Q: The target is a contact-dependent growth inhibition system immunity protein from Curtobacterium: MESSPPYPAFDSLMGGAFNQDWRDEWTSVDEVLSEAPADHPATRSALLSELLRIRETCSEADVVDLLESMGSGFRPEIDAHLNALGWVDRLVDRINALDATHE

The starting binder is a nanobody: EVQLLESGGGLVQPGGSLRLSCAASGFWLKFYHMSWVRQAPGKGPEWVSGINRKGGITYYADSVKGRFTISRDNSKNTLYLQMNSLRAEDTAVYYCAKSRQDGPGAPIDYRGQGTLVTVSS

A model of the two together, with the target as the first chain:
């Protein structure tokens, strides 16, 4: 049991926090985003690096496949009214906003 | 590379105590159920203790119940195992492990490199 996912921070957000039953634990997308990116700045920085790499190297279909492989219950078109790459961009913007407020 | 790094192992006399730490890197610990698994020399792995992702529910193998305490500090992205009243049979390499499922026997997503605990007079 020694394999790790290629994007561990993204996986913990999308497969962990936004798991298949995430709406039982969280009331909104914004609530989840206030929990994950708000603490542990080193992991937030790792997530930003992963998102930038995804944006550079993945097609829309690749990101959809990533979310499915992570077991995510989050569907960008339904839950955020964005395509999958648009969701990646939203997360980048969110992290940058959080970093600006935590100087 | 390393997602989970165990530390705090060492040589201790029977009856002694150690506190193991497991530092998570590159992901949020708070979204995973966590466990400690140990492997004694020449034996297979043995589940020791688990804690759900919110931290309200803890589990222990009968062999350690009352002596070991699992805890987590999600703000430090760290899991702990406090081991008291150590016995020779507790000698093993201790691994922390993350899982998406709660409870004993849950499939393990990833485990660390381990830290050696030796209990010897």
């Amino acid at each position: 049991m020694e394999s790790s996912p290629p994007y561990p921070a993204f996986d913990s957000l999308m497969g962990g926090a936004f798991n298949q039953d995430w709406r039982d634990e969280w009331t909104s997308v914004d609530e989840v985003l206030s929990e994950a990116p708000a603490d542990h700045p080193a992991t937030r920085s790792a997530l930003l690096s992963e998102l930038l790499r995804i944006r550079e190297t993945c097609s829309e279909a690749d990101v959809v496949d990533l979310l499915e492989s992570m077991g995510s219950g989050f569907r960008p078109e339904i839950d955020a009214h964005l395509n999958a790459l648009g969701w990646v961009d939203r997360l980048v913007d969110r992290i940058n906003a959080l970093d600006a407020t935590h100087e | 590379e390393v997602q989970l790094l165990e530390s705090g192992g060492g040589l201790v006399q029977p009856g002694g105590s150690l506190r193991l730490s497991c530092a998570a890197s590159g992901f949020w610990l708070k979204f995973y159920h966590m466990s400690w698994v140990r492997q004694a020399p020449g034996k297979g792995p043995e589940w020791v203790s688990g804690i759900n992702r919110k931290g309200g529910i803890t589990y222990y193998a009968d062999s350690v119940k009352g002596r070991f305490t699992i805890s987590r500090d999600n703000s430090k992205n760290t899991l702990y195992l406090q081991m008291n009243s150590l016995r020779a049979e507790d000698t093993a390499v201790y691994y922390c492990a993350k899982s998406r499922q709660d409870g004993p026997g849950a499939p393990i997503d990833y485990r660390g490199q381990g830290t050696l605990v030796t209990v010897s007079s």

A: All structures and changes in binding discussed here are a computer model's predictions, not measurements.

Q: Numbering straight along each chain, what does K to G at binder position 54 do?

A: K54, in CDR2, only grazes target E25. The design ranks level with the start, which remains the incumbent. Glycine makes no lasting contact, so the lysine probably contributes little.

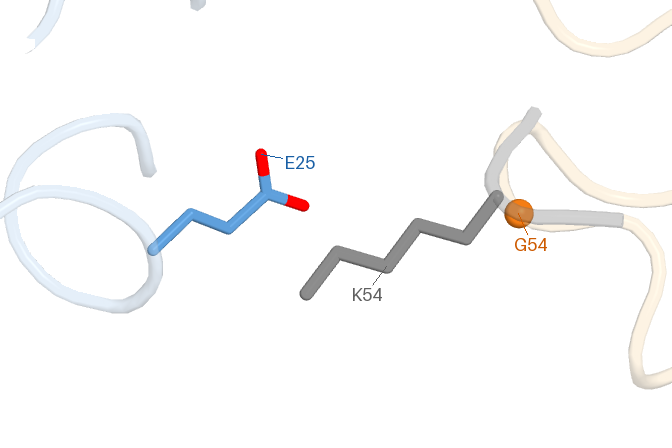
K to G at position 54 near target E25, with the old side chain gray, the new orange and target residues blue. The close-ups each come from a single predicted structure, whose polar contacts are dashed; the description keeps to bonds found in a majority of the models.

Q: What about W to G at position 28 with F to R at position 31?

A: Both lie in CDR1. W28 nestles against target A9, A36, P37, T43, R44 and L47 and hydrogen-bonds to S12, A36 and D39; F31 covers target G16, A17 and A36. The design ranks lower and cannot be placed reliably. Lost hydrophobic packing is a likely cause, though either swap could be responsible.

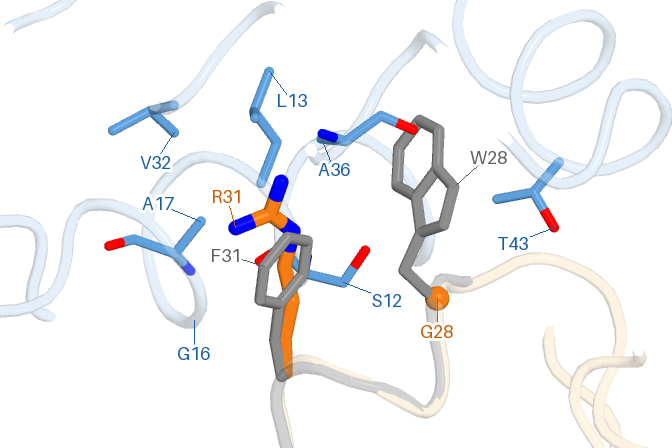
W to G at position 28 and F to R at position 31, overlaid on the earlier pose near target A17, A36 and T43.

Q: And W to Y at position 28 with Y to L at position 110?

A: W28 fills the site around target P37 and L47, while Y110, in CDR3, touches target E2 and S3. This ranks lower, with no dependable pose. Tyrosine may fit poorly at 28, but the swaps' effects are inseparable.

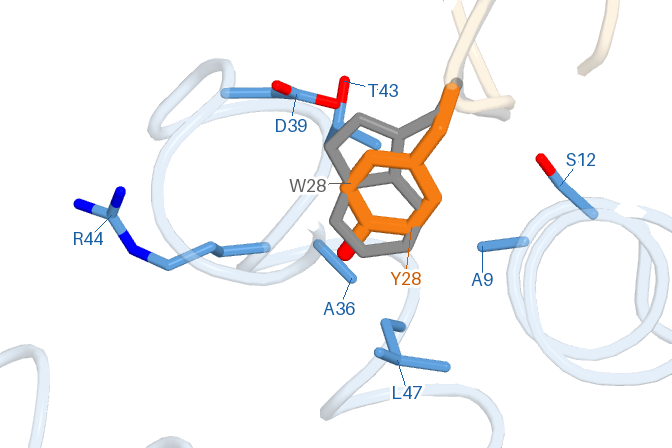
W to Y at position 28 near target A36, T43 and L47.

Q: How does Y to A at position 32 fare?

A: Y32, in CDR1, hydrogen-bonds to target D11 and leans on S12. The design ranks far higher and becomes the incumbent. Alanine makes no steady contact, but binder V2 now meets target P8, and W28 packs against target D39. Removing the ring may let the binder settle better.

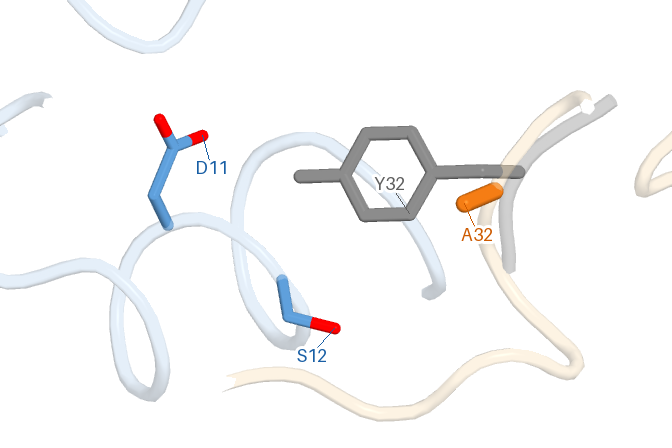
Y to A at position 32 near target D11 and S12.

Q: What happens with K to Y at position 30?

A: K30, in CDR1, forms salt bridges with target E35 and D39 and hydrogen-bonds to the E35 backbone. The swap ranks far lower. Tyrosine merely rests on E35, and binder W28 loses its backbone bond to target S12. This acidic patch apparently favors a positive charge.

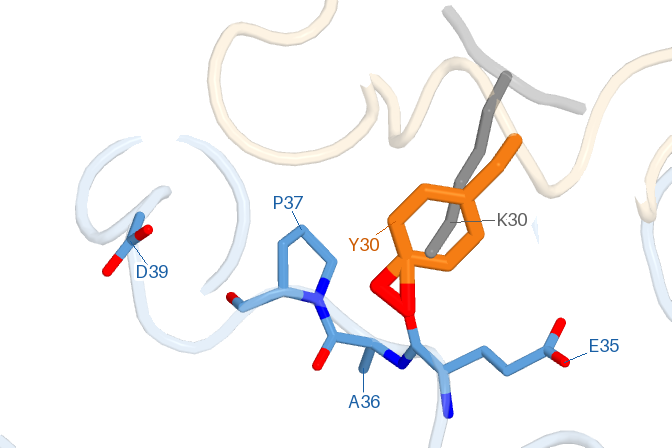
K to Y at position 30 near target E35 and D39.

Q: And G to V at position 26 with W to L at position 28?

A: G26, in CDR1, shares a backbone hydrogen bond with target A9, which W28 also touches. The pair ranks far lower, its placement uncertain. Leucine may be too small to replace tryptophan, although valine could contribute.

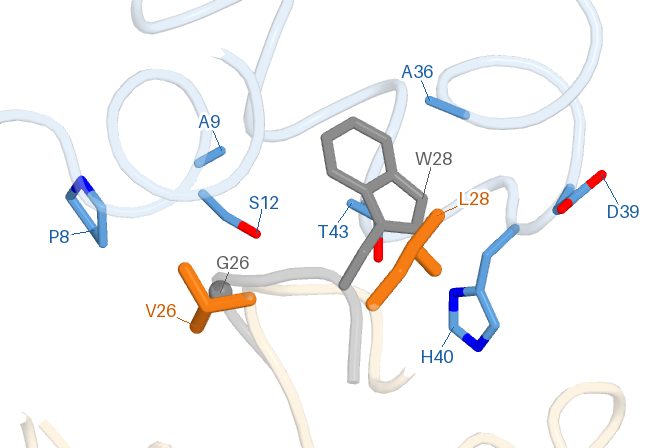
G to V at position 26 and W to L at position 28 near target A9, S12 and T43.

Q: What about W to Q at position 28 alone?

A: W28 lies against target residues including the nonpolar A36, P37 and L47. Glutamine ranks far lower and gives no convincing pose. A flexible, polar chain probably cannot replace the broad ring.

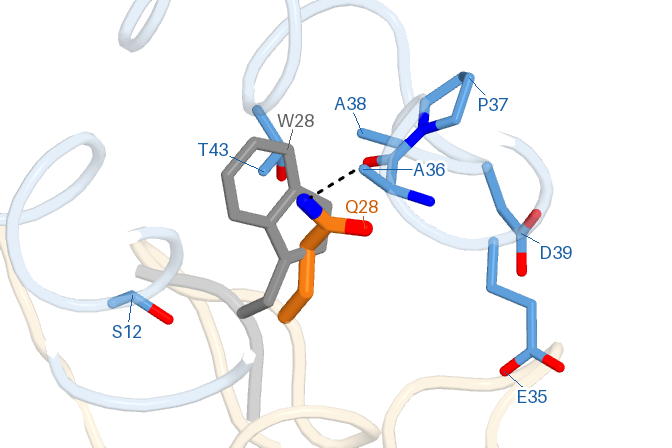
W to Q at position 28 near target A36, P37 and T43.

Q: How about G to R at position 26 with W to F at position 28?

A: G26 bonds to the target A9 backbone, and W28 to those of A36 and D39. The ranking is about unchanged, so the incumbent stays. R26 keeps the A9 bond, suggesting glycine is dispensable. F28 loses the A36 and D39 bonds but packs against target S12, A36, T43 and L47.

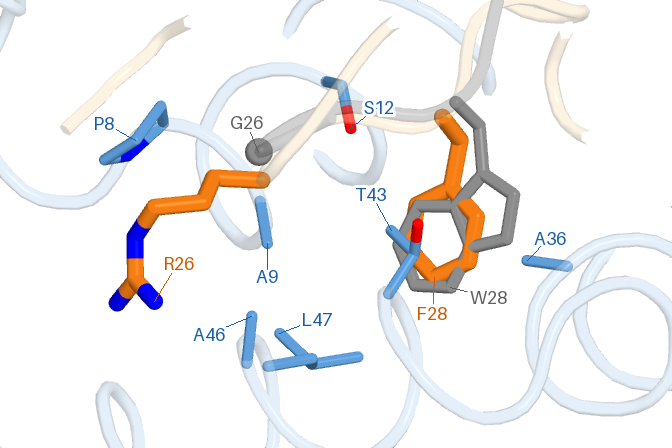
G to R at position 26 and W to F at position 28 near target A9, T43 and L47.

Q: And W to R at position 28?

A: Besides its nonpolar partners, W28 touches target D39 and R44. Arginine ranks far lower, with no trustworthy pose. Despite the nearby acid, the site seems to need a hydrophobic ring more than a charge.

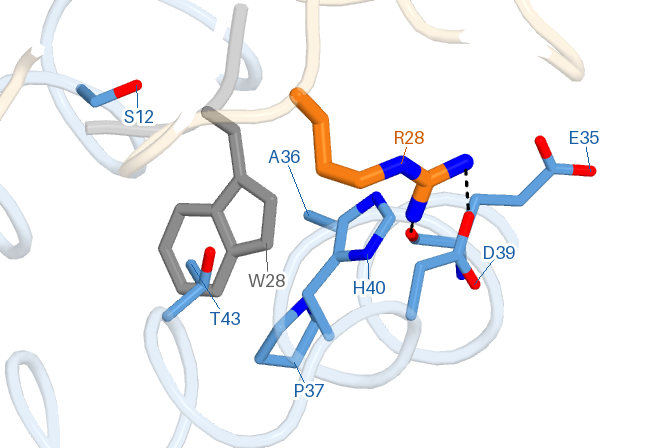
W to R at position 28 near target P37, D39 and T43.

Q: What does K to L at position 30 do?

A: K30 pairs with target E35 and D39. With leucine, the design ranks lower. L30 touches E35 without salt bridges, and binder W28 loses contact with target D39. As with tyrosine, the missing charge is the likely cost.

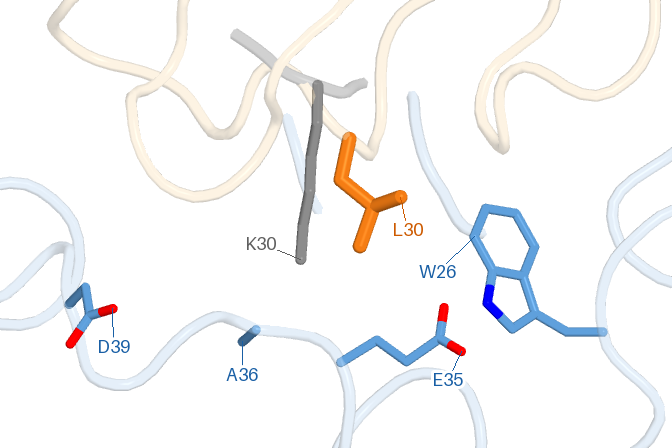
K to L at position 30 near target E35 and D39.

Q: And K to P at position 54 with Y to F at position 110?

A: In the incumbent, K54 rests on target E25, and Y110 on target E2, S4 and P5. The design ranks about level and is not kept. P54 only brushes E25, and F110 only E2, suggesting the old contacts matter little.

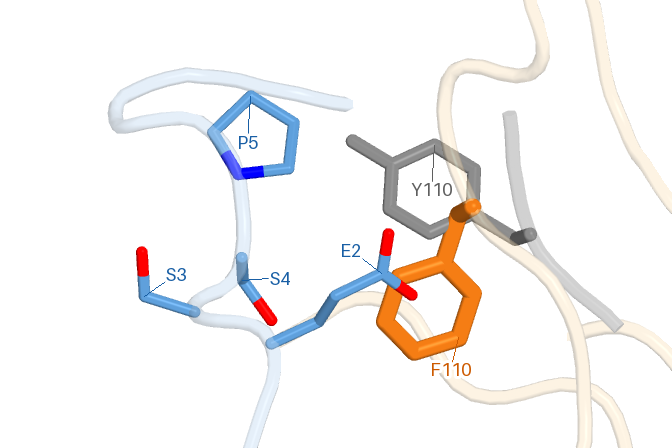
Y to F at position 110 near target E2, S4 and P5.

Q: What about F to S at position 31?

A: F31 covers target G16, A17, W26 and A36. Serine ranks far lower, leaving the pose unresolved. It is probably too small and polar for this hydrophobic patch.

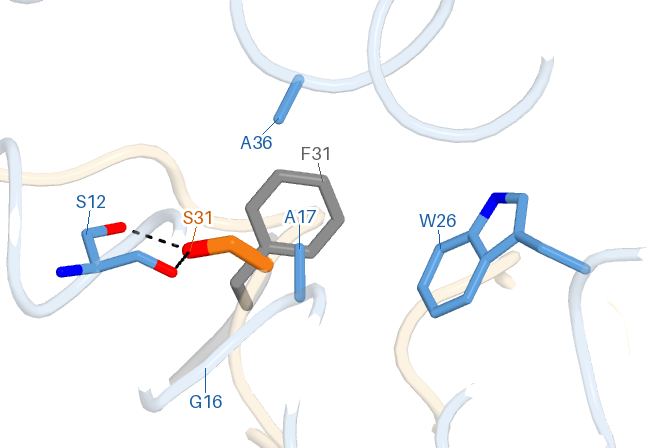
F to S at position 31 near target A17, W26 and A36.

Q: How does W to F at position 28 fare by itself?

A: W28 combines broad packing with bonds to the backbone of target A36 and D39. Phenylalanine ranks lower. It retains much of the packing but loses those bonds and the target R44 contact, which may explain the drop. The level result alongside R26 suggests that arginine compensates somehow.

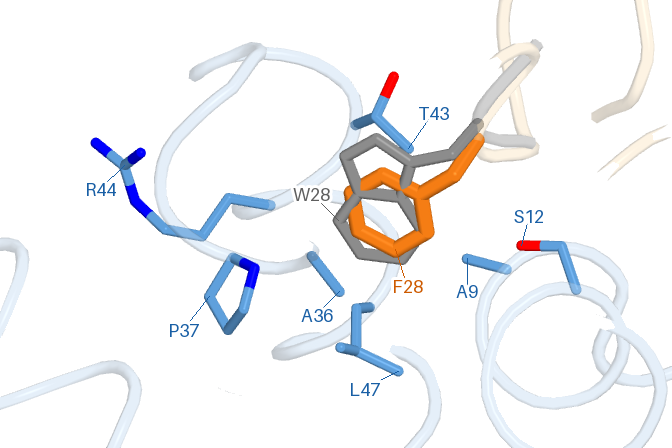
W to F at position 28 near target A36, P37 and L47.

Q: And F to L at position 31 with K to R at position 54?

A: F31 covers the patch around target A17, and K54 touches target E25. This ranks higher and becomes the incumbent. L31 still packs against A17 and A36. R54 bonds to the target E25 backbone, lies against W26 and forms a salt bridge with target E31. Arginine's reach plausibly helps, but neither swap is tested alone.

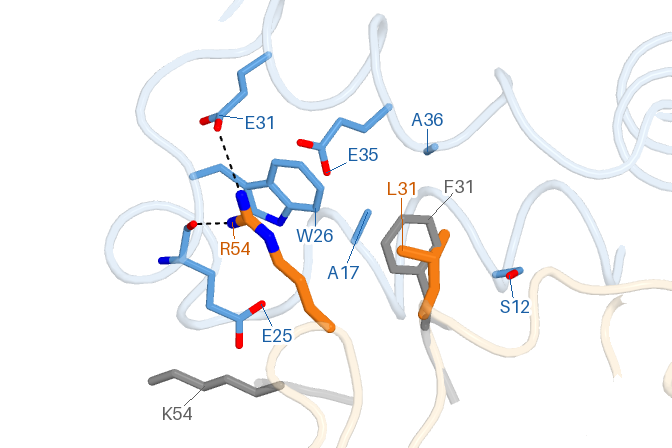
F to L at position 31 and K to R at position 54 near target A17, E25, W26 and E31.

Q: What about F to V at position 27 with W to L at position 28?

A: F27, in CDR1, skims target P8, S12 and T43, while W28 packs against target P37, T43, R44 and L47. The design ranks far lower and has no reliable placement. Losing tryptophan is the likelier cause, given the other swaps there.

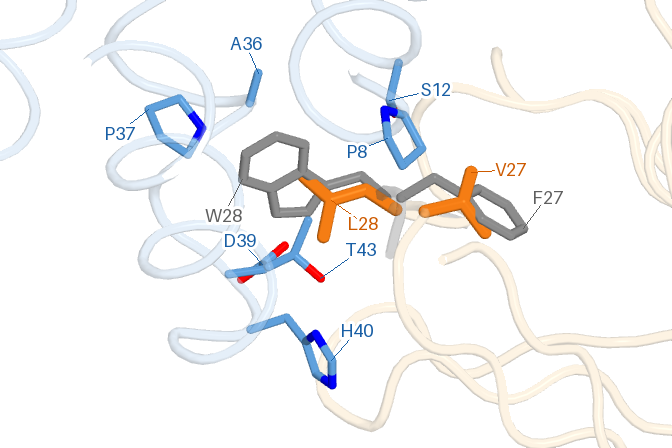
F to V at position 27 and W to L at position 28, overlaid on the earlier pose near target P8, P37 and T43.

Q: And A to G at position 106?

A: A106, in CDR3, has no steady target contact. Glycine ranks far lower and has none either. The contacts do not explain this; extra loop flexibility is one possibility.

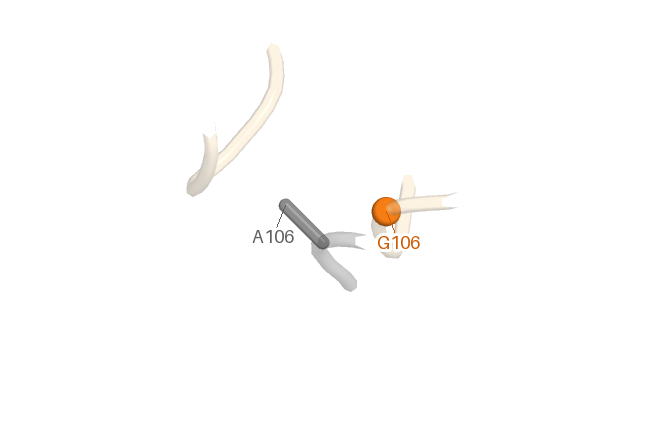
A to G at position 106, with no target residue close enough to draw.

Q: What does H to F at position 33 do?

A: H33, in CDR1, makes no lasting contact with the target. The swap ranks higher and joins the incumbent. F33 gains no contact, so any benefit may come through loop shape.

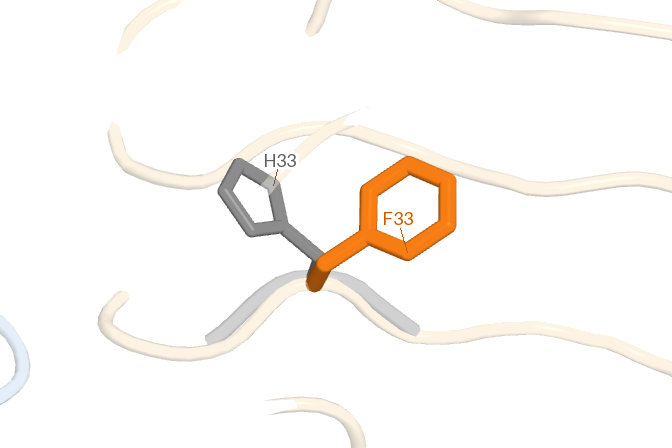
H to F at position 33, with no target residue in range.

Q: And G to K at position 55?

A: G55, in CDR2, also lacks a steady partner. Lysine ranks higher and is kept. It finds no partner either; general attraction to the acidic target is plausible, but the contacts offer no explanation.

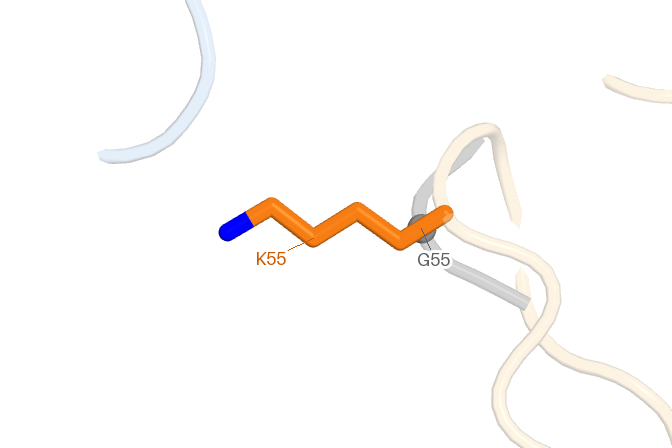
G to K at position 55, with no target residue near enough to show.

Q: Which design is best overall?

A: The one carrying L31, A32, F33, R54 and K55, which ranks far higher than the start and has a confidently predicted interface: EVQLLESGGGLVQPGGSLRLSCAASGFWLKLAFMSWVRQAPGKGPEWVSGINRRKGITYYADSVKGRFTISRDNSKNTLYLQMNSLRAEDTAVYYCAKSRQDGPGAPIDYRGQGTLVTVSS

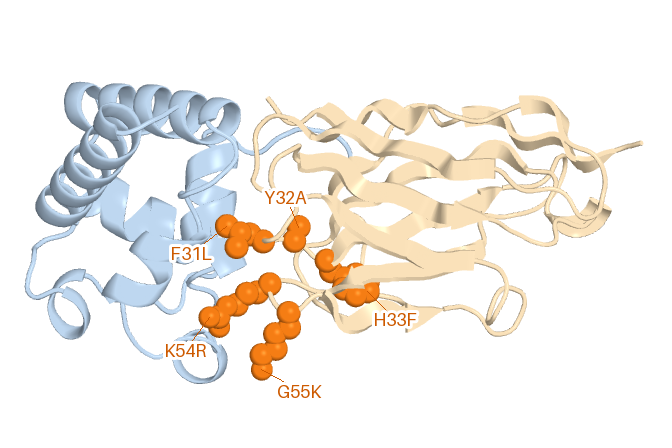
The final complex, target pale blue and binder pale orange, with side chains that differ from the start as orange spheres.

Q: What does this target want from a binder?

A: The predictions favor an interface built on CDR1. Tryptophan at 28 packs against target P37, T43, R44 and L47 and bonds to the D39 backbone. Position 30 wants a positive charge near target E35 and D39, and position 31 a hydrophobic side chain, leucine or phenylalanine, over target A17 and A36. Small alanine suits 32 better than tyrosine.

Around that core, binder arginines meet target acids: R53 with E25, R54 with E31 and E35, and R100 with D11. Binder F33 and K55 are favored without steady contacts. The predictions argue against replacing W28, removing the charge at 30, putting a small polar residue at 31, or introducing glycine at 106.